Designing an antibody Fv against HCH_00487

The target is the UPF0325 protein HCH_00487 from Hahella chejuensis.

Target sequence: MTDHLKHIGVADPQRIEKYTLRTEAENDILKIYYKKEKGDLFHRSLKVKFPRLQKQLLVDSGGAKRYENTSEIAPNLLHVLDELDKITSKETEQVDVKEKILKDLRHLERVVNNKIKEIERDLDKLSSR

Starting heavy and light chains, each numbered sequentially: VH: QVQLVQSGAEVKKPGSSVKVSCKASGYTFDDYVKSWVRQAPGQGLEYLGYIEPFDNATNYNDKFKGRVTITADKSTSTAYMELSSLRSEDTAVYYCARLDYDENEGFGAVWGQGTMVTVSS VL: DVVMTQSPLSLPVTLGQPASISCRSSQSLQKKNKTEDLYWFQQRPGQSPRRLIYKGSNPDSGVPDRFSGSGSGTDFTLKISRVEAEDVGVYYCMQAGDSYLTFGQGTKLEIK

Predicted complex (target, then binder):
């Protein structure tokens, strides 16, 4: 279900392609990217800021109570993320499993190859010393 | 505070290349499109192209395809525009811009200070 | 490609008087949700462009109330109800769609 997504202004959850989540100071910044449509220059997006909940945590057990400030992720954001993950997981399930596995293997190959190149560059620096 | 700081002015000869940098701060670099626009002396604004760090997509204005290359370095939050085979008509102020197309606020742009590129023999 | 045409290209105005700038596109800028994909920028002498109006008629944050945008489809207008000395500069309309970013020629506003 997509009730929380619609509440934050996502009119058509089926248009969602990807999302990012960043923490900046006291806020979690959710950016939802929609699939490109004809006439679009680039992905349209919806940016939603979720202020972190400020909470005092008791840290002293003596007669004089002491508190420390902490910050927690907003509960509404957790619900929104759950809905987003179901949507992206559902789109992945619509893709051929063989195709997904091959894609994951090609990605891993690129990661390994990039690491090898990095190590080769580092070894060249040692030889040049 | 969102800032885009560009590299300094350049004087180039026809046929050479120029590479202009644009260092971003005050926002999450990877979340926004980086674009380049130029303005010849006494002329209007002309769009060159962009890079979208989200999926590494680039697009170029057809007028400049083949001569312009736009890149980004996420680790330094810096975008680059390289224009090759320079001509005298490429003399202009080159601006970088952070672009976004927000569903609620539409198209947004934050501009760098501009970089003067002069092409003269 | 979308062609954006501004009128006038030069606009001398007396301080305190109204000013009006026209922008015409070769194609409708109205999107499916009936919003207009048309933007107005101000470029003061020696400065980078600044967004004034987004989606046809919405003033950007910090834009004085004397600036207003109107129009739809292919015909758009930027109005300044009372021109002040700080309004000197070049005004551009822009679209962000099929032809990537396309700007009008610019309208140079000067004080008489």
């Amino acid at each position: 279900m997509t009730d929380h997504l619609k509440h934050i202004g996502v009119a058509d959850p089926q248009r969602i392609e990807k999302y990012t989540l960043r923490t900046e100071a006291e806020n979690d910044i959710l950016k939802i990217y929609y699939k490109k449509e004809k006439g679009d220059l680039f992905h349209r997006s919806l940016k939603v800021k979720f202020p972190r909940l400020q909470k005092q945590l008791l840290v002293d057990s003596g007669g004089a109570k002491r508190y420390e400030n902490t910050s927690e992720i907003a509960p509404n954001l957790l619900h929104v993320l759950d809905e987003l993950d179901k949507i992206t997981s559902k789109e992945t399930e619509q893709v051929d499993v063989k195709e997904k596995i091959l894609k994951d293997l090609r990605h891993l190959e690129r990661v390994v190859n990039n690491k090898i190149k990095e190590i080769e560059r580092d070894l060249d620096k040692l030889s040049s010393r | 505070q969102v800032q885009l700081v560009q590299s300094g002015a350049e004087v180039k000869k026809p046929g050479s290349s120029v590479k202009v940098s644009c260092k971003a701060s005050g926002y999450t670099f990877d979340d926004y499109v980086k674009s380049w626009v130029r303005q010849a002396p006494g002329q209007g604004l002309e769009y060159l192209g962009y890079i979208e760090p989200f999926d590494n997509a680039t697009n170029y204005n057809d007028k400049f395809k083949g001569r312009v290359t736009i890149t980004a370095d996420k680790s330094t939050s810096t975008a680059y525009m390289e224009l090759s085979s320079l001509r005298s008509e490429d003399t202009a102020v080159y601006y970088c811009a952070r672009l976004d197309y927000d569903e609620n606020e539409g198209f947004g742009a934050v501009w760098g200070q501009g970089t003067m590129v002069t092409v003269s023999s | 490609d979308v062609v954006m045409t501004q009128s006038p290209l030069s606009l001398p105005v007396t301080l305190g008087q109204p000013a009006s700038i026209s922008c015409r596109s070769s194609q409708s800028l109205q999107k499916k949700n009936k919003t207009e994909d048309l933007y107005w920028f101000q470029q003061r002498p020696g400065q980078s462009p600044r967004r004034l109006i987004y989606k046809g008629s919405n003033p950007d944050s910090g834009v004085p109330d004397r600036f207003s945008g109107s129009g739809s489809g292919t015909d758009f207008t930027l109005k300044i109800s009372r021109v002040e000395a700080e309004d000197v500069g070049v005004y551009y309309c822009m679209q962000a769609g099929d032809s990537y970013l396309t700007f009008g020629q610019g309208t140079k506003l000067e004080i008489k």

Every structure and binding outcome here is a computed prediction, with no measurement behind it.

1. What happens with lysine in place of heavy Thr28 in CDR-H1 and isoleucine in place of light Leu101 in CDR-L3? Predicted affinity decreases, and the starting design remains the running best. The threonine rests against target Arg22 and the leucine against target Leu41. Lysine might repel that arginine, but the candidate cannot be placed reliably on the target, so the cause stays open.

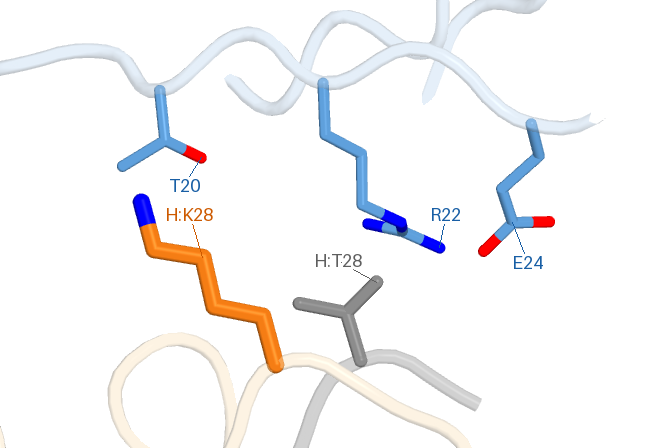
Lysine in place of heavy Thr28 near target Thr20, Arg22 and Glu24, with the old side chain gray, the new one orange and target residues blue. Here and below, any dashes link polar atoms that lie close in one sampled model; the text counts only contacts that most of the models share.

2. What about aspartate in place of heavy Thr28, glutamine in place of heavy Asp102 in CDR-H3, and valine in place of light Leu101? The set is predicted to weaken binding and is dropped. The original residues meet target Arg22, the Lys47 backbone and Leu41, respectively. With no trustworthy model of the new complex, we cannot tell which contact suffers.

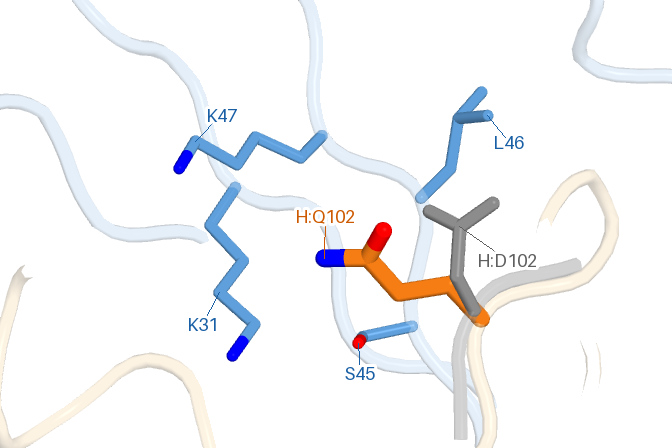
Glutamine in place of heavy Asp102, with target Lys31, Ser45, Leu46 and Lys47.

3. How does a candidate fare with methionine in place of heavy Leu99 and leucine in place of heavy Tyr101 in CDR-H3, plus asparagine in place of light Ser99 in CDR-L3? It shows a predicted loss and is set aside. Both original heavy residues lie against target Phe42, and the tyrosine also meets Arg44 and Ser45; the serine has no stable partner. The new arrangement is too uncertain to explain the result.

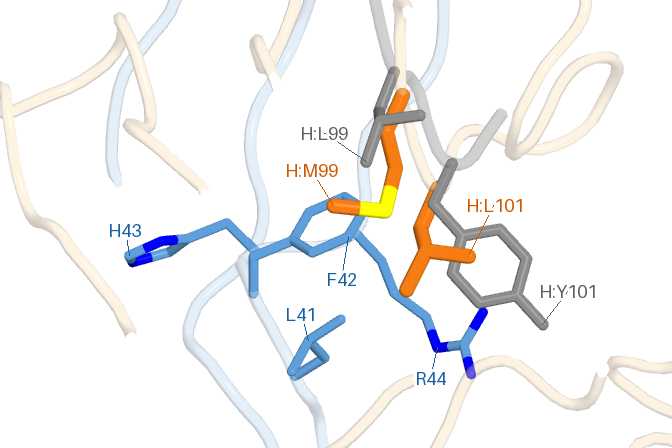
Leucine in place of heavy Tyr101 and methionine in place of heavy Leu99 near target Leu41 to Arg44, with the old binder overlaid on the new pose.

4. What comes of phenylalanine in place of heavy Asp55 in CDR-H2, together with leucine in place of heavy Tyr101? Predicted affinity is about the same, so neither is kept. Where the aspartate only grazes the target, phenylalanine lies against its Glu17, Tyr33 and His43. Leucine retains target Phe42 but gives up Arg44 and the backbone hydrogen bond to Ser45. The effects may offset each other, or both may be small.

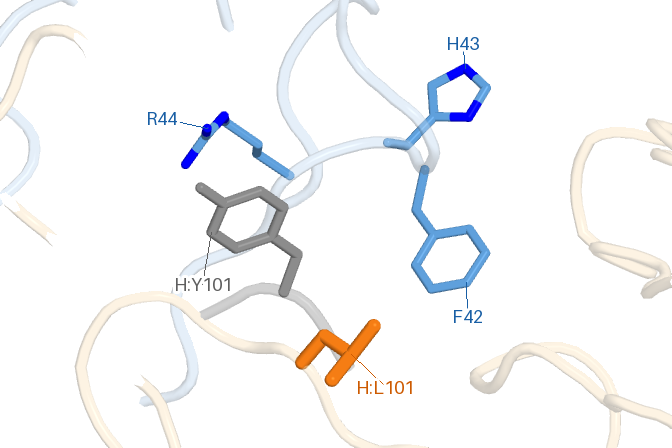
Leucine in place of heavy Tyr101, with target Phe42, His43 and Arg44.

5. In CDR-L3, what follows from tryptophan in place of light Asp98 and asparagine in place of light Ser99? Predicted binding hardly moves, and the starting design stands. Tryptophan settles against target Gly39, while asparagine just brushes Leu41. Glycine has no side chain, so it probably offers a large ring little surface to bury.

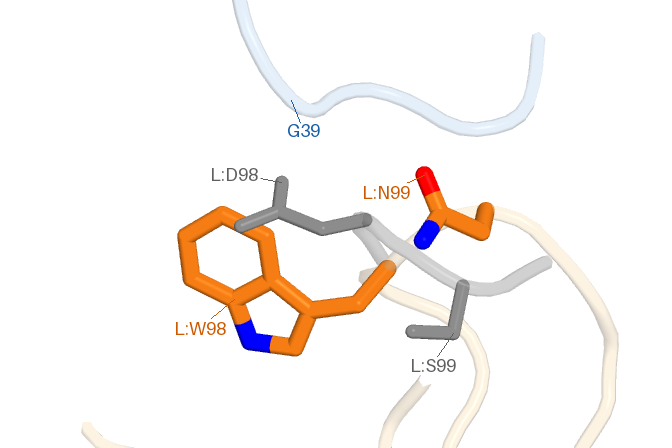
Tryptophan in place of light Asp98 and asparagine in place of light Ser99, with target Gly39.

6. What if we put leucine in place of heavy Phe107 in CDR-H3, with proline in place of light Ala96 and threonine in place of light Tyr100 in CDR-L3? Predicted affinity increases, and this becomes the running best. Leucine preserves the contact with target Phe42, while proline and threonine only skim target Leu41. The new bonds arise nearby: light Lys31 and Asp37 form salt bridges with target Asp40 and Arg44, respectively, and light Ser99 bonds backbone to backbone with target Gly39. Removing bulky rings may let this target loop sit closer, though no single change can take the credit.

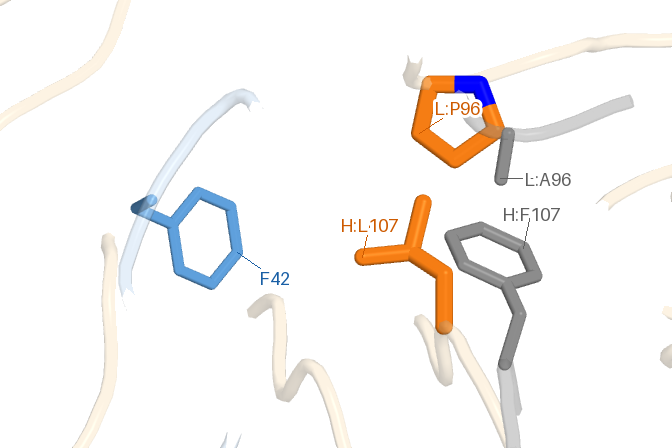
Leucine in place of heavy Phe107 and proline in place of light Ala96, with target Phe42.

7. What does asparagine in place of light Ser99 do alone? It leaves predicted affinity essentially unchanged and is not adopted. Asparagine adds some contact with target Gly39, but the hydrogen bond there runs between backbones, which may be why either side chain serves.

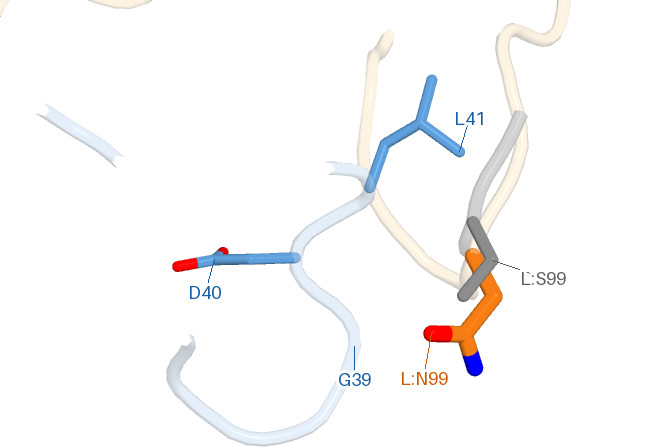
Asparagine in place of light Ser99, with target Gly39, Asp40 and Leu41.

8. And leucine in place of heavy Phe54 in CDR-H2, with tyrosine in place of light Asn33 in CDR-L1? There is a slight predicted gain, and both are carried forward. The phenylalanine scarcely reaches target Lys18, whereas leucine nestles against Lys18 and Thr20. A branched side chain may fit this strand better than a flat ring. Light position 33 has no lasting target contact either way, although an indirect contribution remains possible.

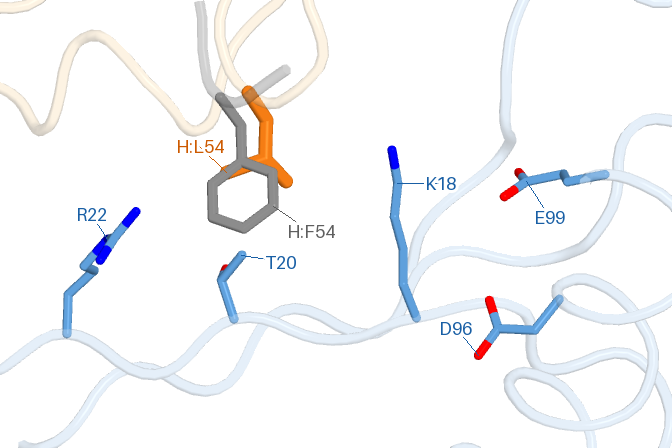
Leucine in place of heavy Phe54, with target residues including Lys18, Thr20 and Arg22.

9. Where do methionine in place of heavy Tyr101 and proline in place of light Thr100 take us? To a large predicted loss, so both are discarded. Methionine keeps target Phe42 and the Ser45 backbone bond but loses the tyrosine's packing and hydrogen bond with Arg44. Proline loses a faint contact with target Leu41, and heavy Glu103 loses its salt bridge to target Arg15. Proline's constrained backbone may distort CDR-L3, but its effect cannot be separated from methionine's.

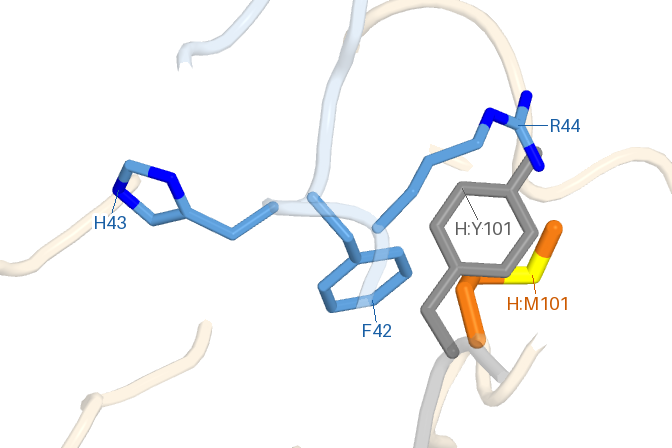
Methionine in place of heavy Tyr101, with target Phe42, His43 and Arg44.

10. What should we expect from tryptophan in place of heavy Asp31 in CDR-H1, tyrosine in place of heavy Leu99 and glutamine in place of heavy Asp102? Predicted affinity decreases, leaving the running best as it is. Tryptophan spreads over target Thr20, Leu21, Arg22, Ile29 and Lys31, but forfeits the salt bridge to Arg22. Tyrosine still meets target Phe42, and glutamine, like the aspartate it replaces, makes only glancing contact. One reading is that broader packing cannot repay the lost charge pair.

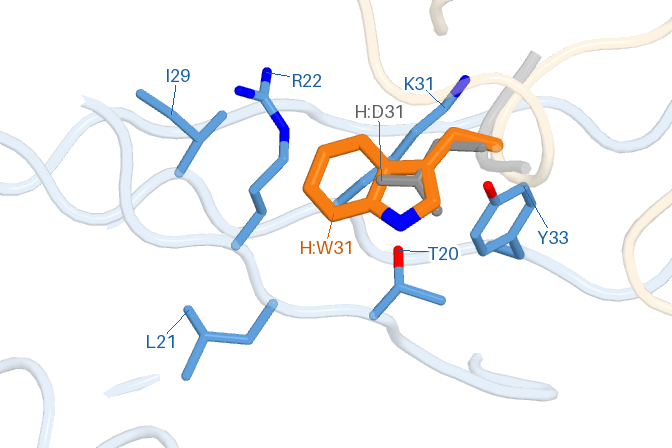
Tryptophan in place of heavy Asp31, with target Thr20, Leu21, Arg22, Ile29, Lys31 and Tyr33.

11. How does phenylalanine in place of heavy Asp55 fare by itself? It is predicted to strengthen binding slightly and joins the running best. A salt bridge to target Lys18 gives way to a ring lying against Glu17, Lys18, Tyr33 and His43, while heavy Glu52 gains hydrogen bonds to that histidine. Here the credit belongs to one change, and this partly aromatic patch seems to prefer a ring to a charge.

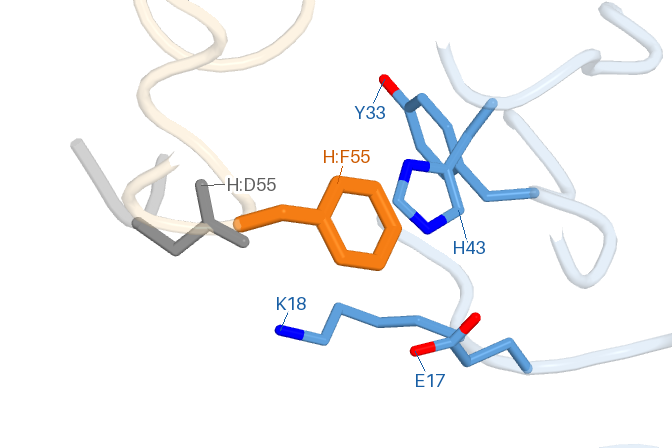
Phenylalanine in place of heavy Asp55 near target Glu17, Lys18, Tyr33 and His43, with the old binder overlaid on the new pose.

12. Next door in CDR-H2, what is the effect of aspartate in place of heavy Asn56? Predicted affinity stays about level, and the asparagine remains. It touches target Lys100, but aspartate finds no regular partner despite having the complementary charge. That contact probably contributes little.

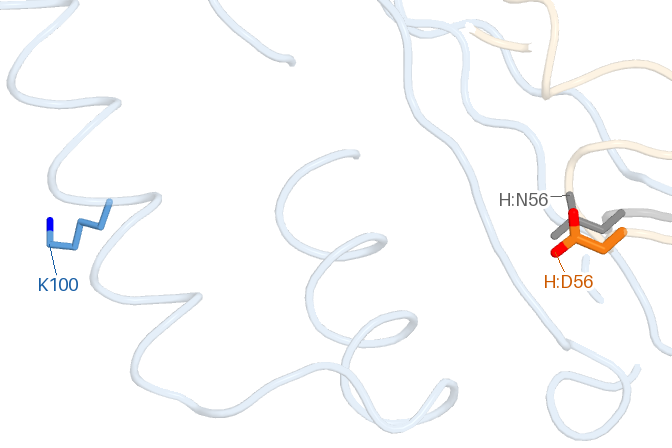
Aspartate in place of heavy Asn56, with target Lys100.

13. On the present running best, what does asparagine in place of light Ser99 bring? No appreciable difference in predicted binding, so serine stays. The backbone bond to target Gly39 persists, again suggesting that the side chain matters little. Light Lys31 regains a salt bridge with target Asp40, without evident benefit.

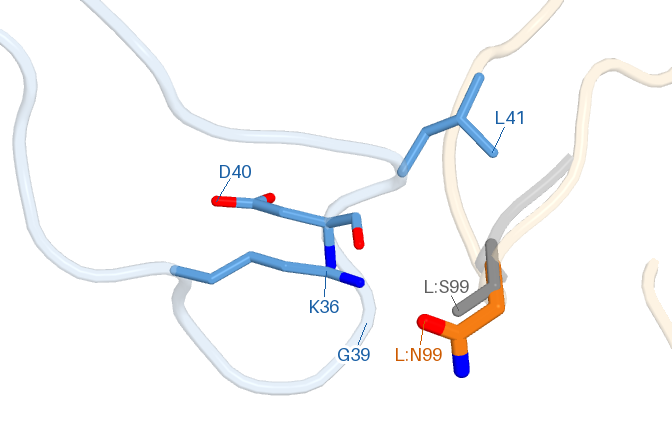
Asparagine in place of light Ser99, with target Lys36, Gly39, Asp40 and Leu41.

14. What happens with aspartate in place of heavy Leu54, valine in place of heavy Asp102 and leucine in place of light Thr100? Predicted affinity decreases sharply, and none is kept. Aspartate hydrogen-bonds to target Tyr33 but loses the nonpolar contact with that ring and Thr20. Valine meets target Lys47, and the new light leucine only brushes target Leu41. The whole binder also shifts, losing hydrogen bonds from heavy Asp100 to target Ser45 and from light Ser99 to target Gly39. Partly burying a charge at heavy position 54 is a plausible cost, though it is not isolated.

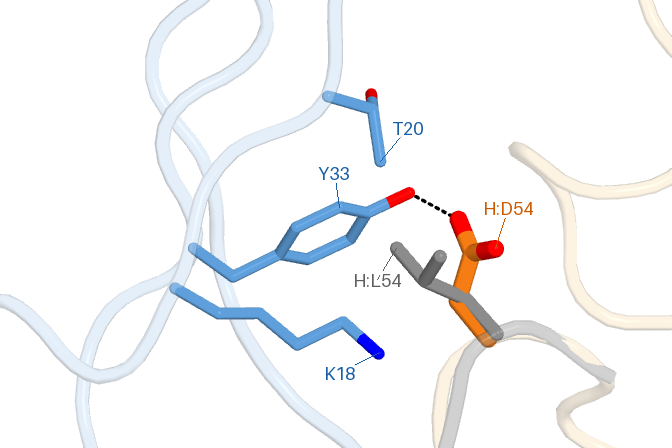
Aspartate in place of heavy Leu54 near target Lys18, Thr20 and Tyr33, with the old binder overlaid on the new pose.

15. How about leucine in place of heavy Tyr101, paired with asparagine in place of light Ser99? Predicted affinity holds roughly steady, and the running best is unchanged. Leucine lies against target Phe42 and Arg44, and the backbone bonds to target Ser45 and Gly39 survive. The tyrosine's hydrogen bond to Arg44 disappears, so it seems dispensable here.

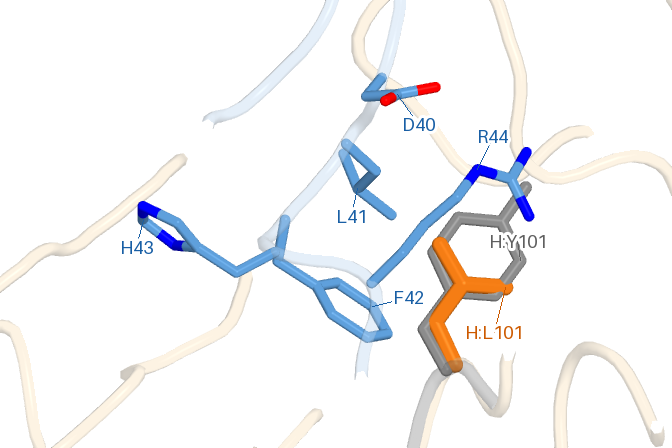
Leucine in place of heavy Tyr101, with target Asp40 to Arg44.

16. Within CDR-H3, what results from serine in place of heavy Asp102 and isoleucine in place of heavy Glu103? The pair is predicted to weaken binding and is left behind. Serine replaces one marginal contact with another. Isoleucine keeps target Tyr34 and the Ser45 backbone bond and reaches Arg44, but cannot form the salt bridge to Arg15. Removing negative charge beside this basic surface may be the cost. Since that bridge also vanishes in candidate 4 without a predicted loss, it is probably not the whole explanation.

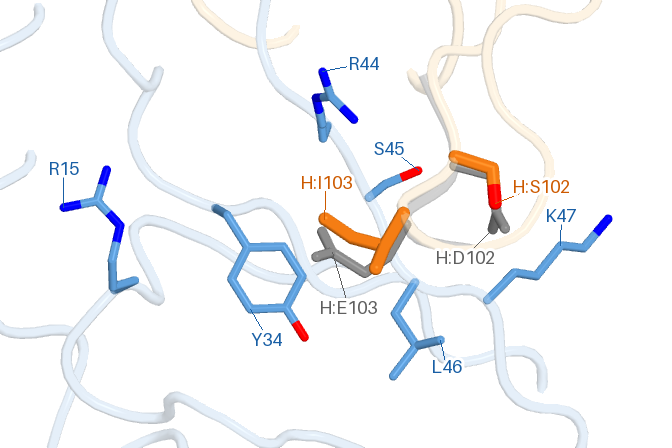
Isoleucine in place of heavy Glu103 and serine in place of heavy Asp102, with target Arg15, Tyr34 and Arg44 to Lys47.

17. What do we get from methionine in place of heavy Leu99 and aspartate in place of light Lys31 in CDR-L1? A slight predicted gain, making this the running best. Methionine sits against target Phe42 as leucine does. The lysine puts a positive charge near target Arg44, whereas aspartate forms a salt bridge with it. The charge reversal is an appealing explanation, but methionine may contribute too.

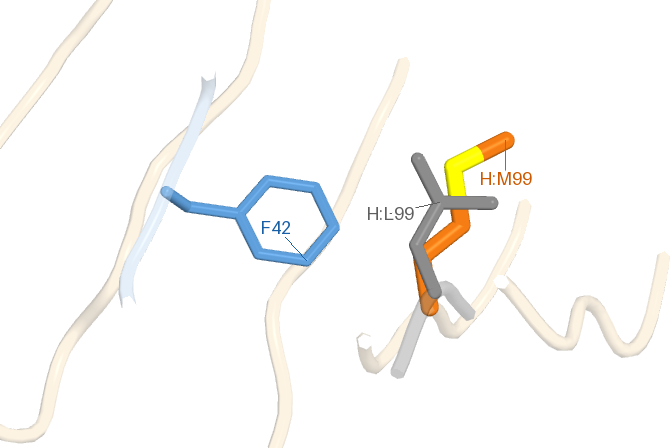
Methionine in place of heavy Leu99, with target Phe42.

18. Back in CDR-H2, what of aspartate in place of heavy Glu52 and glycine in place of heavy Asn56? Predicted binding is much the same, and neither is taken up. The shorter acid loses glutamate's hydrogen bonds to target His43, while heavy position 56 has no steady partner before or after. Those bonds may be worth little, or a new one from heavy Tyr50 to target Lys36 may compensate.

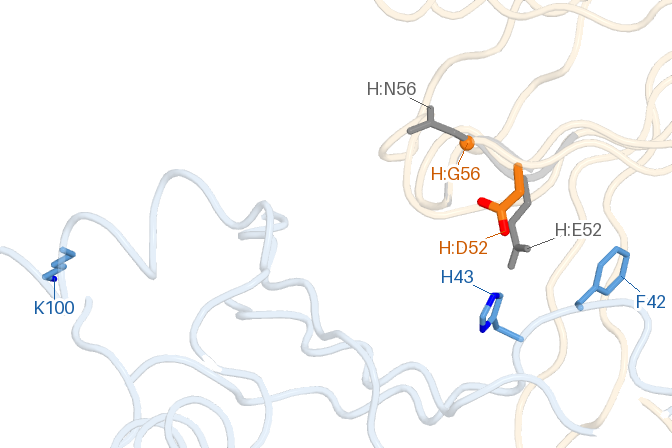
Aspartate in place of heavy Glu52 and glycine in place of heavy Asn56, with target Phe42, His43 and Lys100.

19. What follows from leucine in place of heavy Tyr101, glutamine in place of light Asp37 in CDR-L1 and tryptophan in place of light Asp98? Predicted affinity is about equal, so the running best stands. Leucine preserves the contacts with target Phe42, Arg44 and Ser45, and tryptophan keeps the backbone bond to Gly39. Glutamine gives up a salt bridge to target Arg44, perhaps tolerably because light Asp31 still pairs with it.

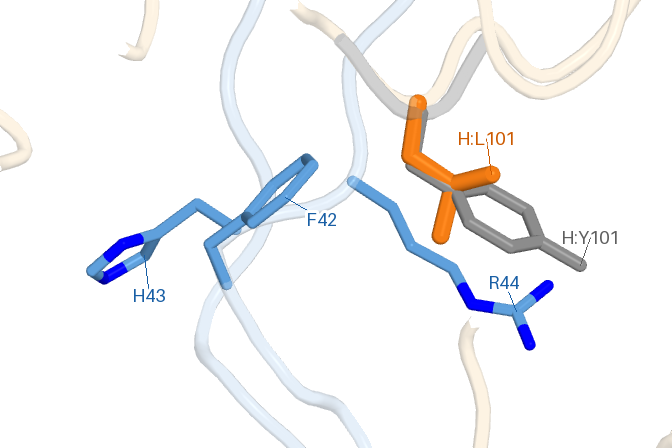
Leucine in place of heavy Tyr101, with target Phe42, His43 and Arg44.

The overall best is candidate 17, with a large predicted gain over the start and an interface modelled with moderate confidence. Its changed residues are heavy Leu54, Phe55, Met99 and Leu107, and light Asp31, Tyr33, Pro96 and Thr100.

Its sequence: VH: QVQLVQSGAEVKKPGSSVKVSCKASGYTFDDYVKSWVRQAPGQGLEYLGYIEPLFNATNYNDKFKGRVTITADKSTSTAYMELSSLRSEDTAVYYCARMDYDENEGLGAVWGQGTMVTVSS VL: DVVMTQSPLSLPVTLGQPASISCRSSQSLQDKYKTEDLYWFQQRPGQSPRRLIYKGSNPDSGVPDRFSGSGSGTDFTLKISRVEAEDVGVYYCMQPGDSTLTFGQGTKLEIK

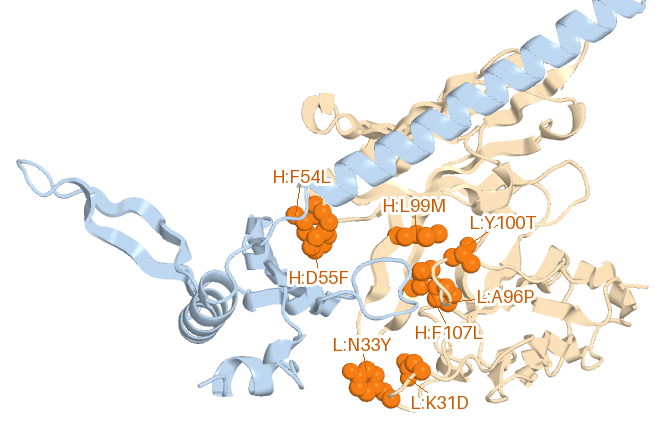
The whole final complex, with the target pale blue, the binder pale orange and side chains that differ from the start as orange spheres.

So what does this target want from a binder? The predictions favor nonpolar side chains around its loop residues Leu41 and Phe42, supplied by heavy Val33, Tyr50, Met99, Tyr101 and Leu107 and light Leu101. Leucine can serve at heavy 101, where the backbone bonds to target Ser45. Bigger is not always better: the clearest predicted gain combines smaller residues at heavy 107 and light 100 with proline at light 96. Over target Lys18, Thr20, Tyr33 and His43, the predictions favor leucine at heavy 54 and an aromatic ring at heavy 55.

Around these patches, they favor acids facing the target's basic residues: heavy Asp31 for Arg22, heavy Asp100 for Lys31, heavy Glu103 for Arg15, and light Asp31 or Asp37 for Arg44. Light 98 and 99 hold target Gly39 through their backbones and tolerate other side chains, and heavy 52 and 56 also allow some latitude.

The predictions argue against trading the acids at heavy 31 or 103 for hydrophobic residues, putting aspartate at heavy 54, or combining methionine at heavy 101 with proline at light 100. Changing heavy Thr28 together with light Leu101 is also disfavored, as is every candidate that replaces heavy Asp102. Each of these warnings comes from changes made together, so it applies more firmly to the combination than to any one residue.